The target is an RNA polymerase sigma factor 70 region 4 type 2 domain-containing protein from a Planctomycetaceae bacterium: MEEIDDQTRWLDEQAPGLILFARQWVSCHADAEDVFHTAFVRFWRQRHRVRDPIPFLYRCVRSVAANWHRERVRREKRERAVNPQPLFATDQDRLAKAETDEAIEGALLRLSAEQREVVVMRIWGELTFSQIGEVLSVSPSTADTRYRSGLKHLHLELDEKVNT

The starting binder is a nanobody of 123 residues: QVQLQESGGGLVQAGDSLRLSCAASGRTFRFLSMGWFRQAPGKEREFVAASRFKPTYADSVKGRFTISRNNAKNTVYLQMNSLKPEDTAVYYCVAANLPVPAEDLDGVGFLYWGQGTQVTVSS

The predicted pose of the binder on its target:
Amino acid sequence: MEEIDDQTRWLDEQAPGLILFARQWVSCHADAEDVFHTAFVRFWRQRHRVRDPIPFLYRCVRSVAANWHRERVRREKRERAVNPQPLFATDQDRLAKAETDEAIEGALLRLSAEQREVVVMRIWGELTFSQIGEVLSVSPSTADTRYRSGLKHLHLELDEKVNT
Amino acid sequence: QVQLQESGGGLVQAGDSLRLSCAASGRTFRFLSMGWFRQAPGKEREFVAASRFKPTYADSVKGRFTISRNNAKNTVYLQMNSLKPEDTAVYYCVAANLPVPAEDLDGVGFLYWGQGTQVTVSS
């Protein structure tokens, strides 16, 4: 009973950051939730063999999301894509969000993929730069540099929208 | 454009309490991170508390200080209980339009900072 409550609390704490991270690869919230749940099953099967479960789970999400994206692109090439969708344009994202939240999501989309991954993991995932380096197989210093560069772009863009 | 104004500082005795306030003025843009730093004479500025997703505190104030905020007024508060002479410092309000982690607040050049309010705790 306590073990189940602890697992539920831990999952609830991690899920929003992981789902947002998956959203960097998939076009809707439902797909991001599917990616997250698939990755969680992989993590759960191997959880006893990992030293730090947080970066391992993020790596699992990254792997599942990348494969999902690759399979979608390959299928669309064979079937000729009719209507590609913007990465963050979903009705669910718009229904609950304030203007500021929508501006942040747009600004994230305009970052490089490398900057966006680090920013999402740092801000919403609350990972350390050492953990981010583990997920991305880069040094903590490289993760820090990408983060601060991405943060600067986000700040400038959001500050301009407020000051129009 | 955005200005942060601290208030509530003063001179108190060890063991007393104070409540600091920080009000943001300017545009109605909602800050996603607000918090407090402090700087004692001759020392580097140090983190005290932040409220981004949930309150976080420096170890030296944990259990004695409580951060809270009123989003409708763009105001953050710091309730300081059981004050010690070591808490003597200028207290600065800080805010950002991104939910920046506490560890990153001091290292980025685009935060909004208040002018500071003096807190003096005599022994």

The site is mostly helical. The target offers hydrophobic side chains, including I104, I123, W124, L151, L154 and L158, alongside charged and polar ones such as D101, R122, E126, Y147 and D159. Residues are numbered sequentially along each chain, not by an antibody scheme.

The nanobody approaches mainly through its third binding loop, CDR3, which lays L98, P99, P101 and F110 against the hydrophobic surface and makes polar contacts through D104 and Y112. CDR1 contributes R27 and F29, and CDR2 adds R52 and F53.

All structures and binding changes here are computed predictions, with nothing measured at the bench. Each candidate makes one or more swaps in the template, the best binder so far.

## Candidate 1: D104T/F110G

The D104T/F110G variant is predicted to bind far less tightly than the template. In CDR3, D104 forms a salt bridge with target R122 and a hydrogen bond with target Y147, while F110 rests on target L151 and H155. The swaps remove both the charge and the aromatic ring, and the binder can no longer be placed reliably. Either loss could be responsible.

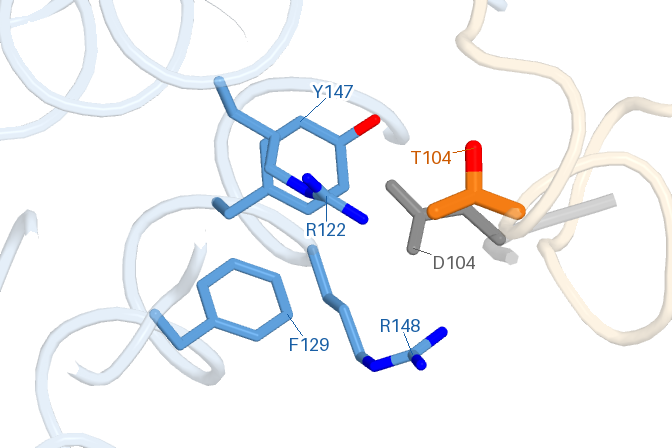
D104T beside target R122, F129, Y147 and R148, with the old side chain gray, the new one orange and target residues blue. Here and below, any dashes link polar atoms that lie close in one sampled model; the text goes by what most predictions agree on, which may be fewer bonds.

## Candidate 2: E103Q

In terms of predicted binding, E103Q is neither a gain nor a loss. This CDR3 residue only grazes target R122, whether as an acid or as an amide, so its charge seems to matter little in this pose. The template keeps E103.

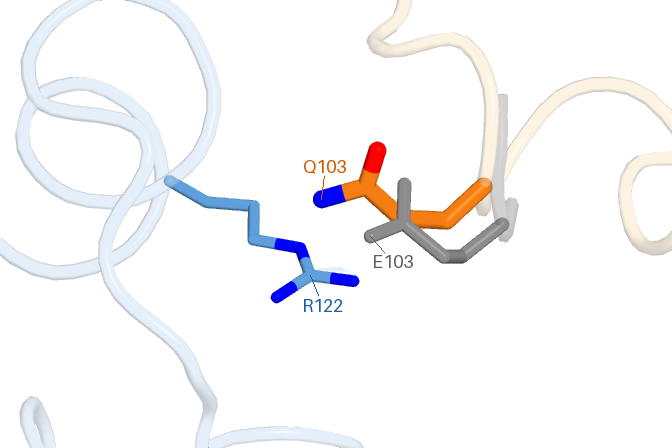
E103Q beside target R122.

## Candidate 3: P99G

Modelled binding by the P99G variant trails far behind the template's. Binder P99 sits against target I123 and W124, and with glycine no dependable complex emerges. Proline supplies a nonpolar ring and restricts the backbone, so glycine probably costs CDR3 both packing and shape.

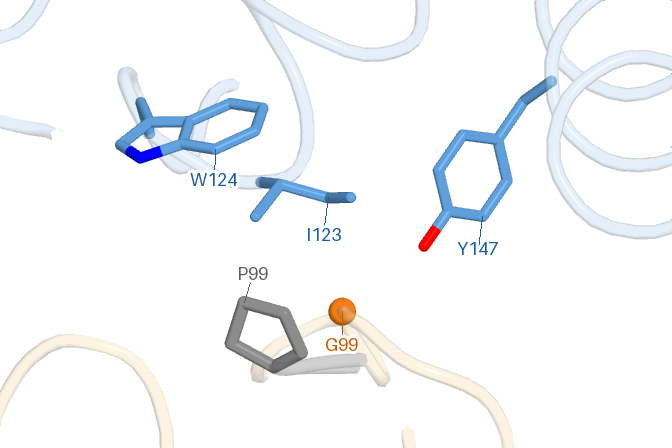
P99G with target I123, W124 and Y147.

## Candidate 4: V100T/E103D

Under V100T/E103D, the interface is expected to become much weaker. Binder V100 merely brushes target Y147, as binder E103 does target R122, yet these conservative CDR3 swaps leave the binding mode uncertain. Such slight contacts do not explain so large a loss.

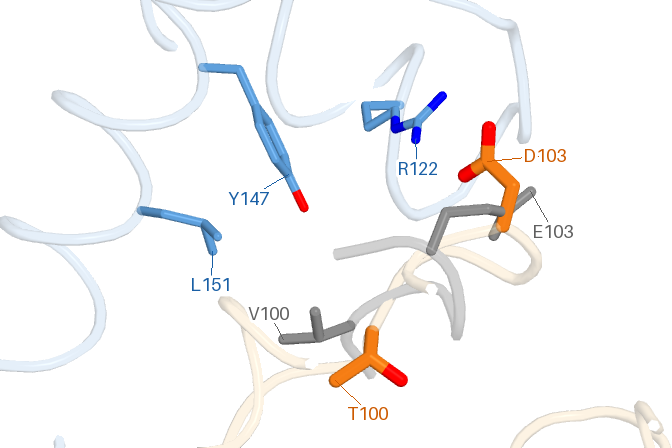
V100T/E103D laid onto the template's pose, with target R122, Y147 and L151.

## Candidate 5: R52F/F53N/P99W

With R52F/F53N/P99W, computed binding is sharply diminished. In CDR2, R52 pairs with target E126 and hydrogen-bonds to the backbone of target I123, while F53 leans on target W124. Phenylalanine cannot make arginine's polar contacts, asparagine lacks the ring, and tryptophan may be too bulky where binder P99 meets target I123 and W124. The variant has no trustworthy pose, and the three effects cannot be separated.

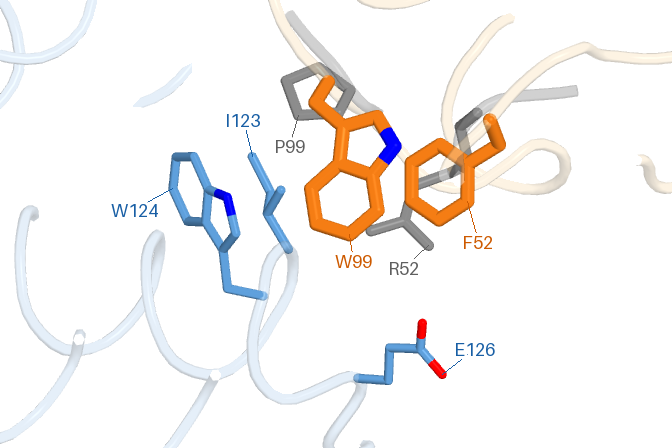
P99W and R52F with target I123, W124 and E126.

## Candidate 6: D104G

The model suggests that D104G leaves affinity far lower than before. Glycine has no side chain to offer target R122 or Y147, and the binder's placement becomes unreliable. This single swap shows that losing D104 is costly even with binder F110 intact, plausibly because the carboxylate anchors CDR3.

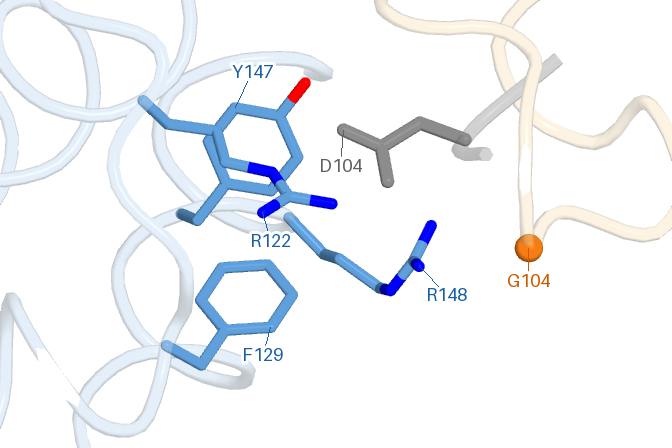
D104G laid onto the template's pose, with target R122, F129, Y147 and R148.

## Candidate 7: R27L

The R27L variant is predicted to bind about as tightly as the template. In CDR1, R27 lies against target V162, whereas leucine finds no lasting partner. That contact appears dispensable, but the swap brings no gain and is not kept.

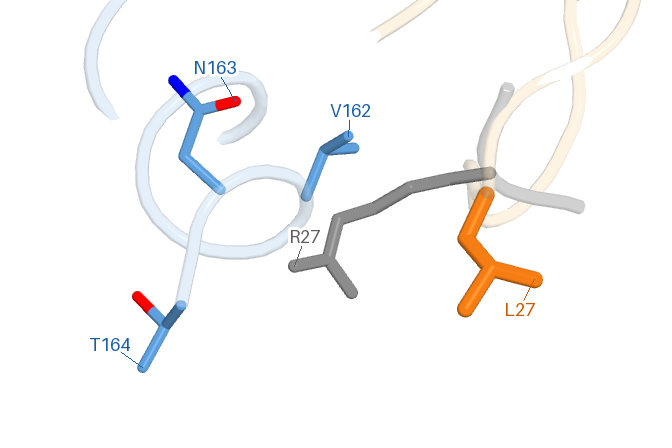
R27L near target V162, N163 and T164.

## Candidate 8: F29S/F53W/P99Y

For predicted binding, F29S/F53W/P99Y is a long step backward. Serine removes the CDR1 ring that touches target T100 and V162, while larger aromatics replace binder F53 and P99, both in contact with target W124. No convincing complex results. Crowding there is one possible cause, and lost CDR1 packing another.

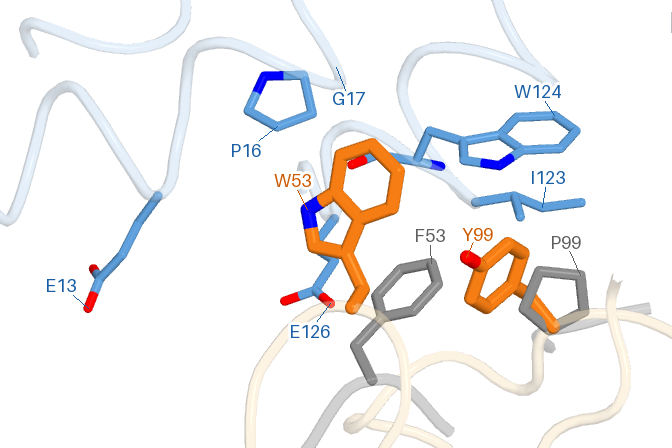
F53W and P99Y with target residues including I123, W124 and E126.

## Candidate 9: L32K

Computed binding by the L32K variant surpasses the template's. In CDR1, L32 hardly reaches target I104. Lysine lies against target T100 and I104 and forms a salt bridge with target D101. It seems to suit this mixed surface because its hydrocarbon stem can pack while its charged tip meets the acid. CDR3 also gains contacts, N97 with target L158 and L98 with target I104. This candidate becomes the template.

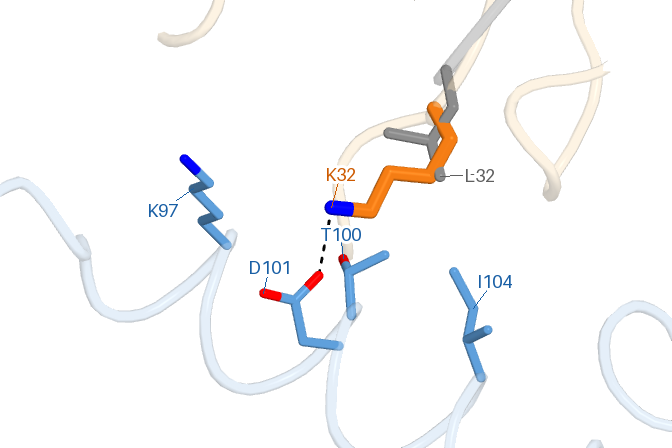
L32K with target K97, T100, D101 and I104.

## Candidate 10: K32L/L98I/F110Y

Under K32L/L98I/F110Y, the interface is expected to weaken. The restored leucine touches target T100 and I104 but cannot form the salt bridge to target D101. Binder I98 trades target I104 and L158 for L151 and H155, and binder Y110 adds packing and a backbone hydrogen bond to target H155. Losing the salt bridge may outweigh these additions, which would fit candidate 9, although the CDR3 swaps could also contribute.

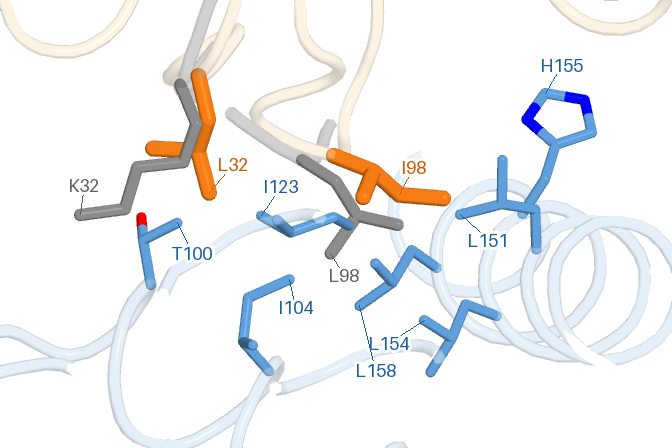
L98I and K32L with target T100, I104, I123, L151, L154, H155 and L158.

## Candidate 11: V100W/Y112T

With V100W/Y112T, modelled binding is greatly diminished. Binder Y112 rests on target H155 and hydrogen-bonds to target D159, a reach threonine probably cannot match. Tryptophan meanwhile adds considerable bulk where binder V100 only skims target Y147. The variant cannot be positioned with confidence, and either swap may be the cause.

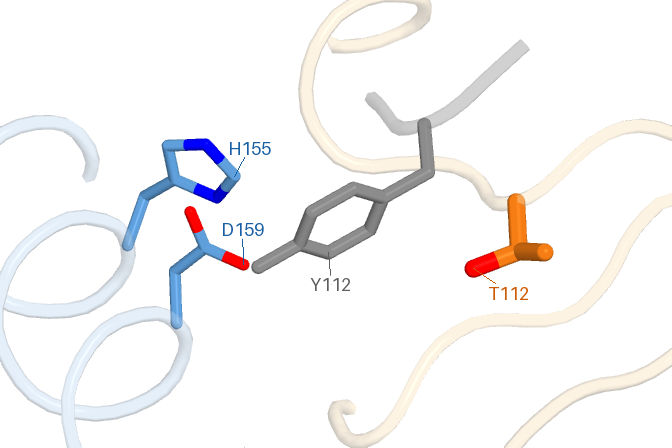
Y112T with target H155 and D159.

## Candidate 12: E103Q/L111P

The model suggests that E103Q/L111P leaves affinity higher than before. The pose shifts, and binder Q103 now lies against target R122 and hydrogen-bonds to the backbone of target E126. Its amide can donate a hydrogen bond, which charged glutamate cannot. Binder P111 meets target H155, where leucine had no consistent contact. In exchange, binder F110 leaves that histidine and binder R52 loses its bond to the backbone of target I123.

E103Q alone is neutral in the starting design, so the gain may come from the proline or from glutamine in its new setting. Both swaps join L32K in the template.

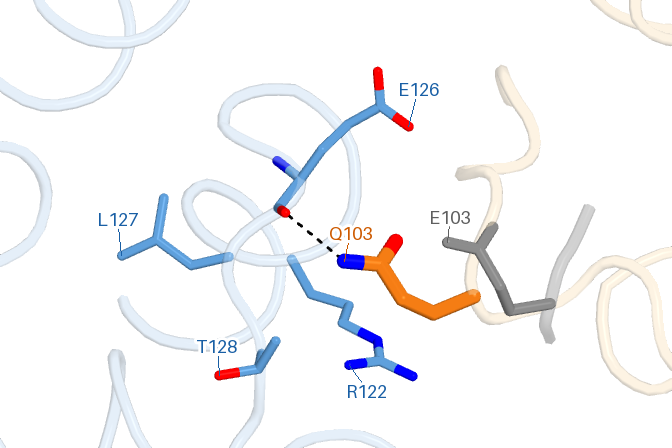
E103Q with target R122, E126, L127 and T128.

## Candidate 13: K32R/D104E

The K32R/D104E variant is predicted to bind far less tightly than the template. Binder R32 keeps the salt bridge to target D101 but loses contact with target I104. Binder E104 keeps the hydrogen bond to target Y147 but loses the salt bridge to target R122. Binder F29 also comes away from target E99 and T100. Both swaps preserve charge, which suggests that length and shape matter at one or both positions.

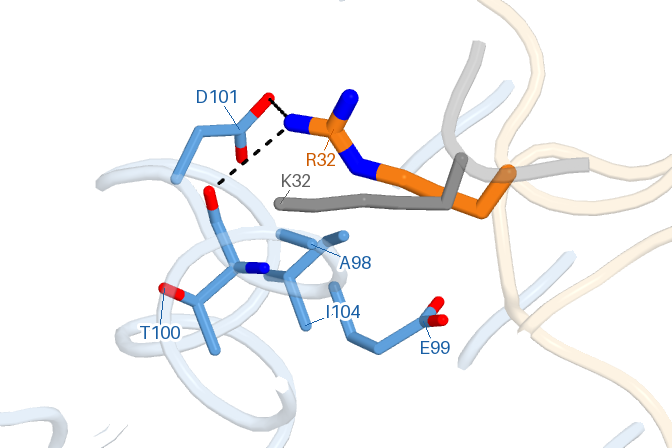
K32R with target A98, E99, T100, D101 and I104.

## Candidate 14: F29D/F53Y/L98P

In terms of predicted binding, F29D/F53Y/L98P is an improvement. Binder L98 touches target I104, L154 and L158, whereas proline nestles among target I123, W124, L151 and L154, a nonpolar cluster that plausibly suits its compact ring. Binder residue 53 moves from target W124 to L95. Binder D29 gives up phenylalanine's broad packing and sits near the like charge of target D101, which looks unfavorable.

Elsewhere, binder K32 and R52 gain contact with target E99, and R52 loses its salt bridge to target E126. No single swap can take the credit, and all three enter the template.

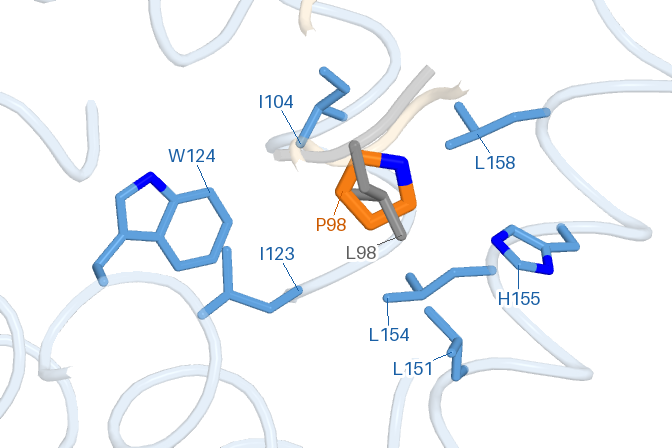
L98P with target I104, I123, W124, L151, L154, H155 and L158.

## Candidate 15: Q103M/P111Y

Modelled binding by Q103M/P111Y falls far short of the template's. Binder Q103 by now hydrogen-bonds to target R122 and the backbone of target E126 and L127. Methionine packs in the same place, but its only hydrogen bond is a backbone one to target R122. Binder Y111 still touches target H155, while binder K32 loses packing on target E99, T100 and D101. New salt bridges elsewhere apparently cannot offset these losses.

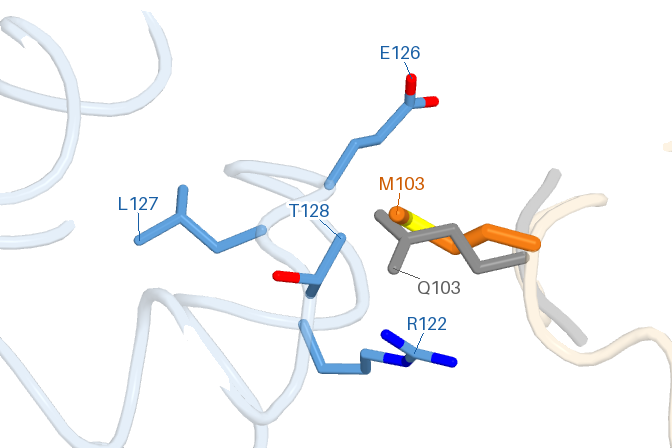
Q103M with target R122, E126, L127 and T128.

## Candidate 16: R52N/Q103W

Under R52N/Q103W, the interface is expected to become far weaker. In this template, binder R52 pairs with target E99 and again bonds to the backbone of target I123. Asparagine is shorter and uncharged, and tryptophan is unlikely to reproduce glutamine's hydrogen bonds around target R122, E126 and L127. With both polar attachments altered, no reliable pose is found.

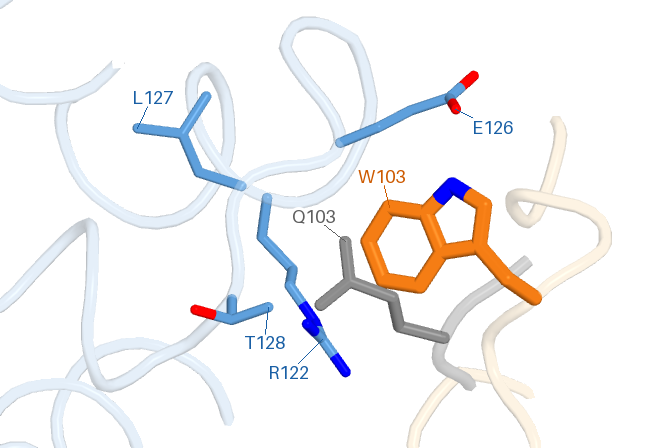
Q103W with target R122, E126, L127 and T128.

## Candidate 17: D29T/P99V/D104S

With D29T/P99V/D104S, computed binding is severely diminished. Threonine should ease any repulsion from target D101, but the binder also loses the proline on target I123 and W124 and the carboxylate facing target R122 and Y147. Its placement becomes uncertain. Candidates 3 and 6 make the two CDR3 swaps the likelier causes.

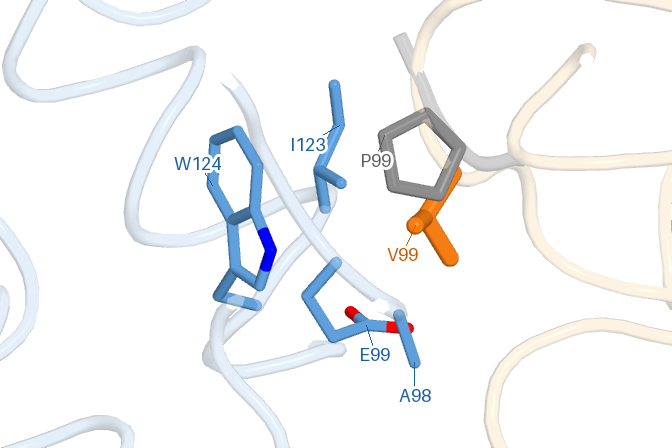
P99V laid onto the template's pose, with target A98, E99, I123 and W124.

## Candidate 18: R27I/Q103K/P111Y

The model suggests that R27I/Q103K/P111Y leaves affinity much lower than before. Lysine brings a positive charge where glutamine bonds to the positive target R122, and tyrosine replaces the proline on target H155. Binder R27, which touches target V162, is a weaker suspect given candidate 7. Repulsion or an altered loop could explain the loss, but there is no dependable structure to check.

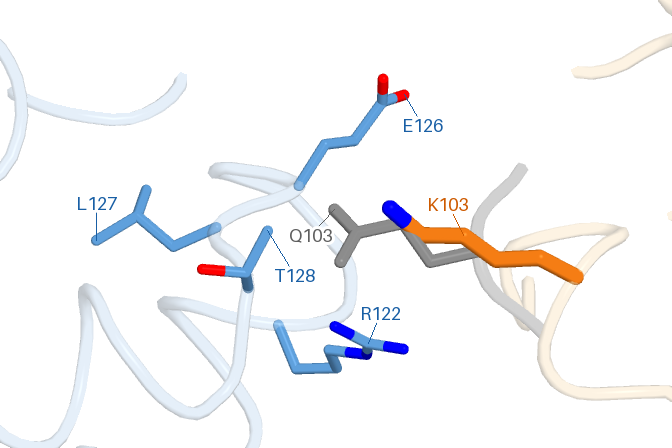
Q103K with target R122, E126, L127 and T128.

## What the target wants

The best design is candidate 14: QVQLQESGGGLVQAGDSLRLSCAASGRTDRFKSMGWFRQAPGKEREFVAASRYKPTYADSVKGRFTISRNNAKNTVYLQMNSLKPEDTAVYYCVAANPPVPAQDLDGVGFPYWGQGTQVTVSS

It carries F29D/L32K/F53Y/L98P/E103Q/L111P, has a confidently modelled interface, and is predicted to bind far better than the starting nanobody.

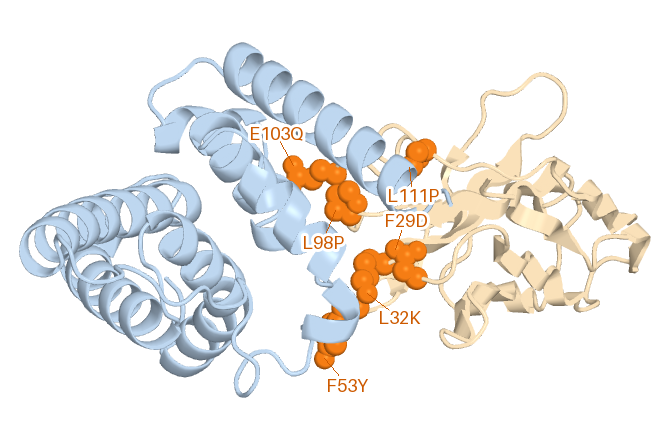
The final complex, with the target pale blue, the binder pale orange and side chains that differ from the start as orange spheres.

The predictions favor an interface carried by CDR3 and supported by CDR1. Single swaps give the clearest evidence for three binder residues: P99 against target I123 and W124, D104 facing target R122 and Y147, and K32 reaching target D101.

Combined swaps more tentatively favor prolines at binder positions 98 and 111, a glutamine at 103 that hydrogen-bonds to the target backbone, an arginine at 52 near the target's acids, and a tyrosine at 112 that reaches target D159. Binder position 27 tolerates leucine, while the individual value of binder D29 and Y53 is unknown.

The predictions argue against replacing binder P99 or D104, and every candidate that puts a large aromatic at binder position 99, 100, 103 or 111 fares poorly, though always alongside other swaps. Even conservative swaps can be costly. Overall, they favor compact, rigid side chains on the target's hydrophobic surface, with polar partners of matching charge and length around it.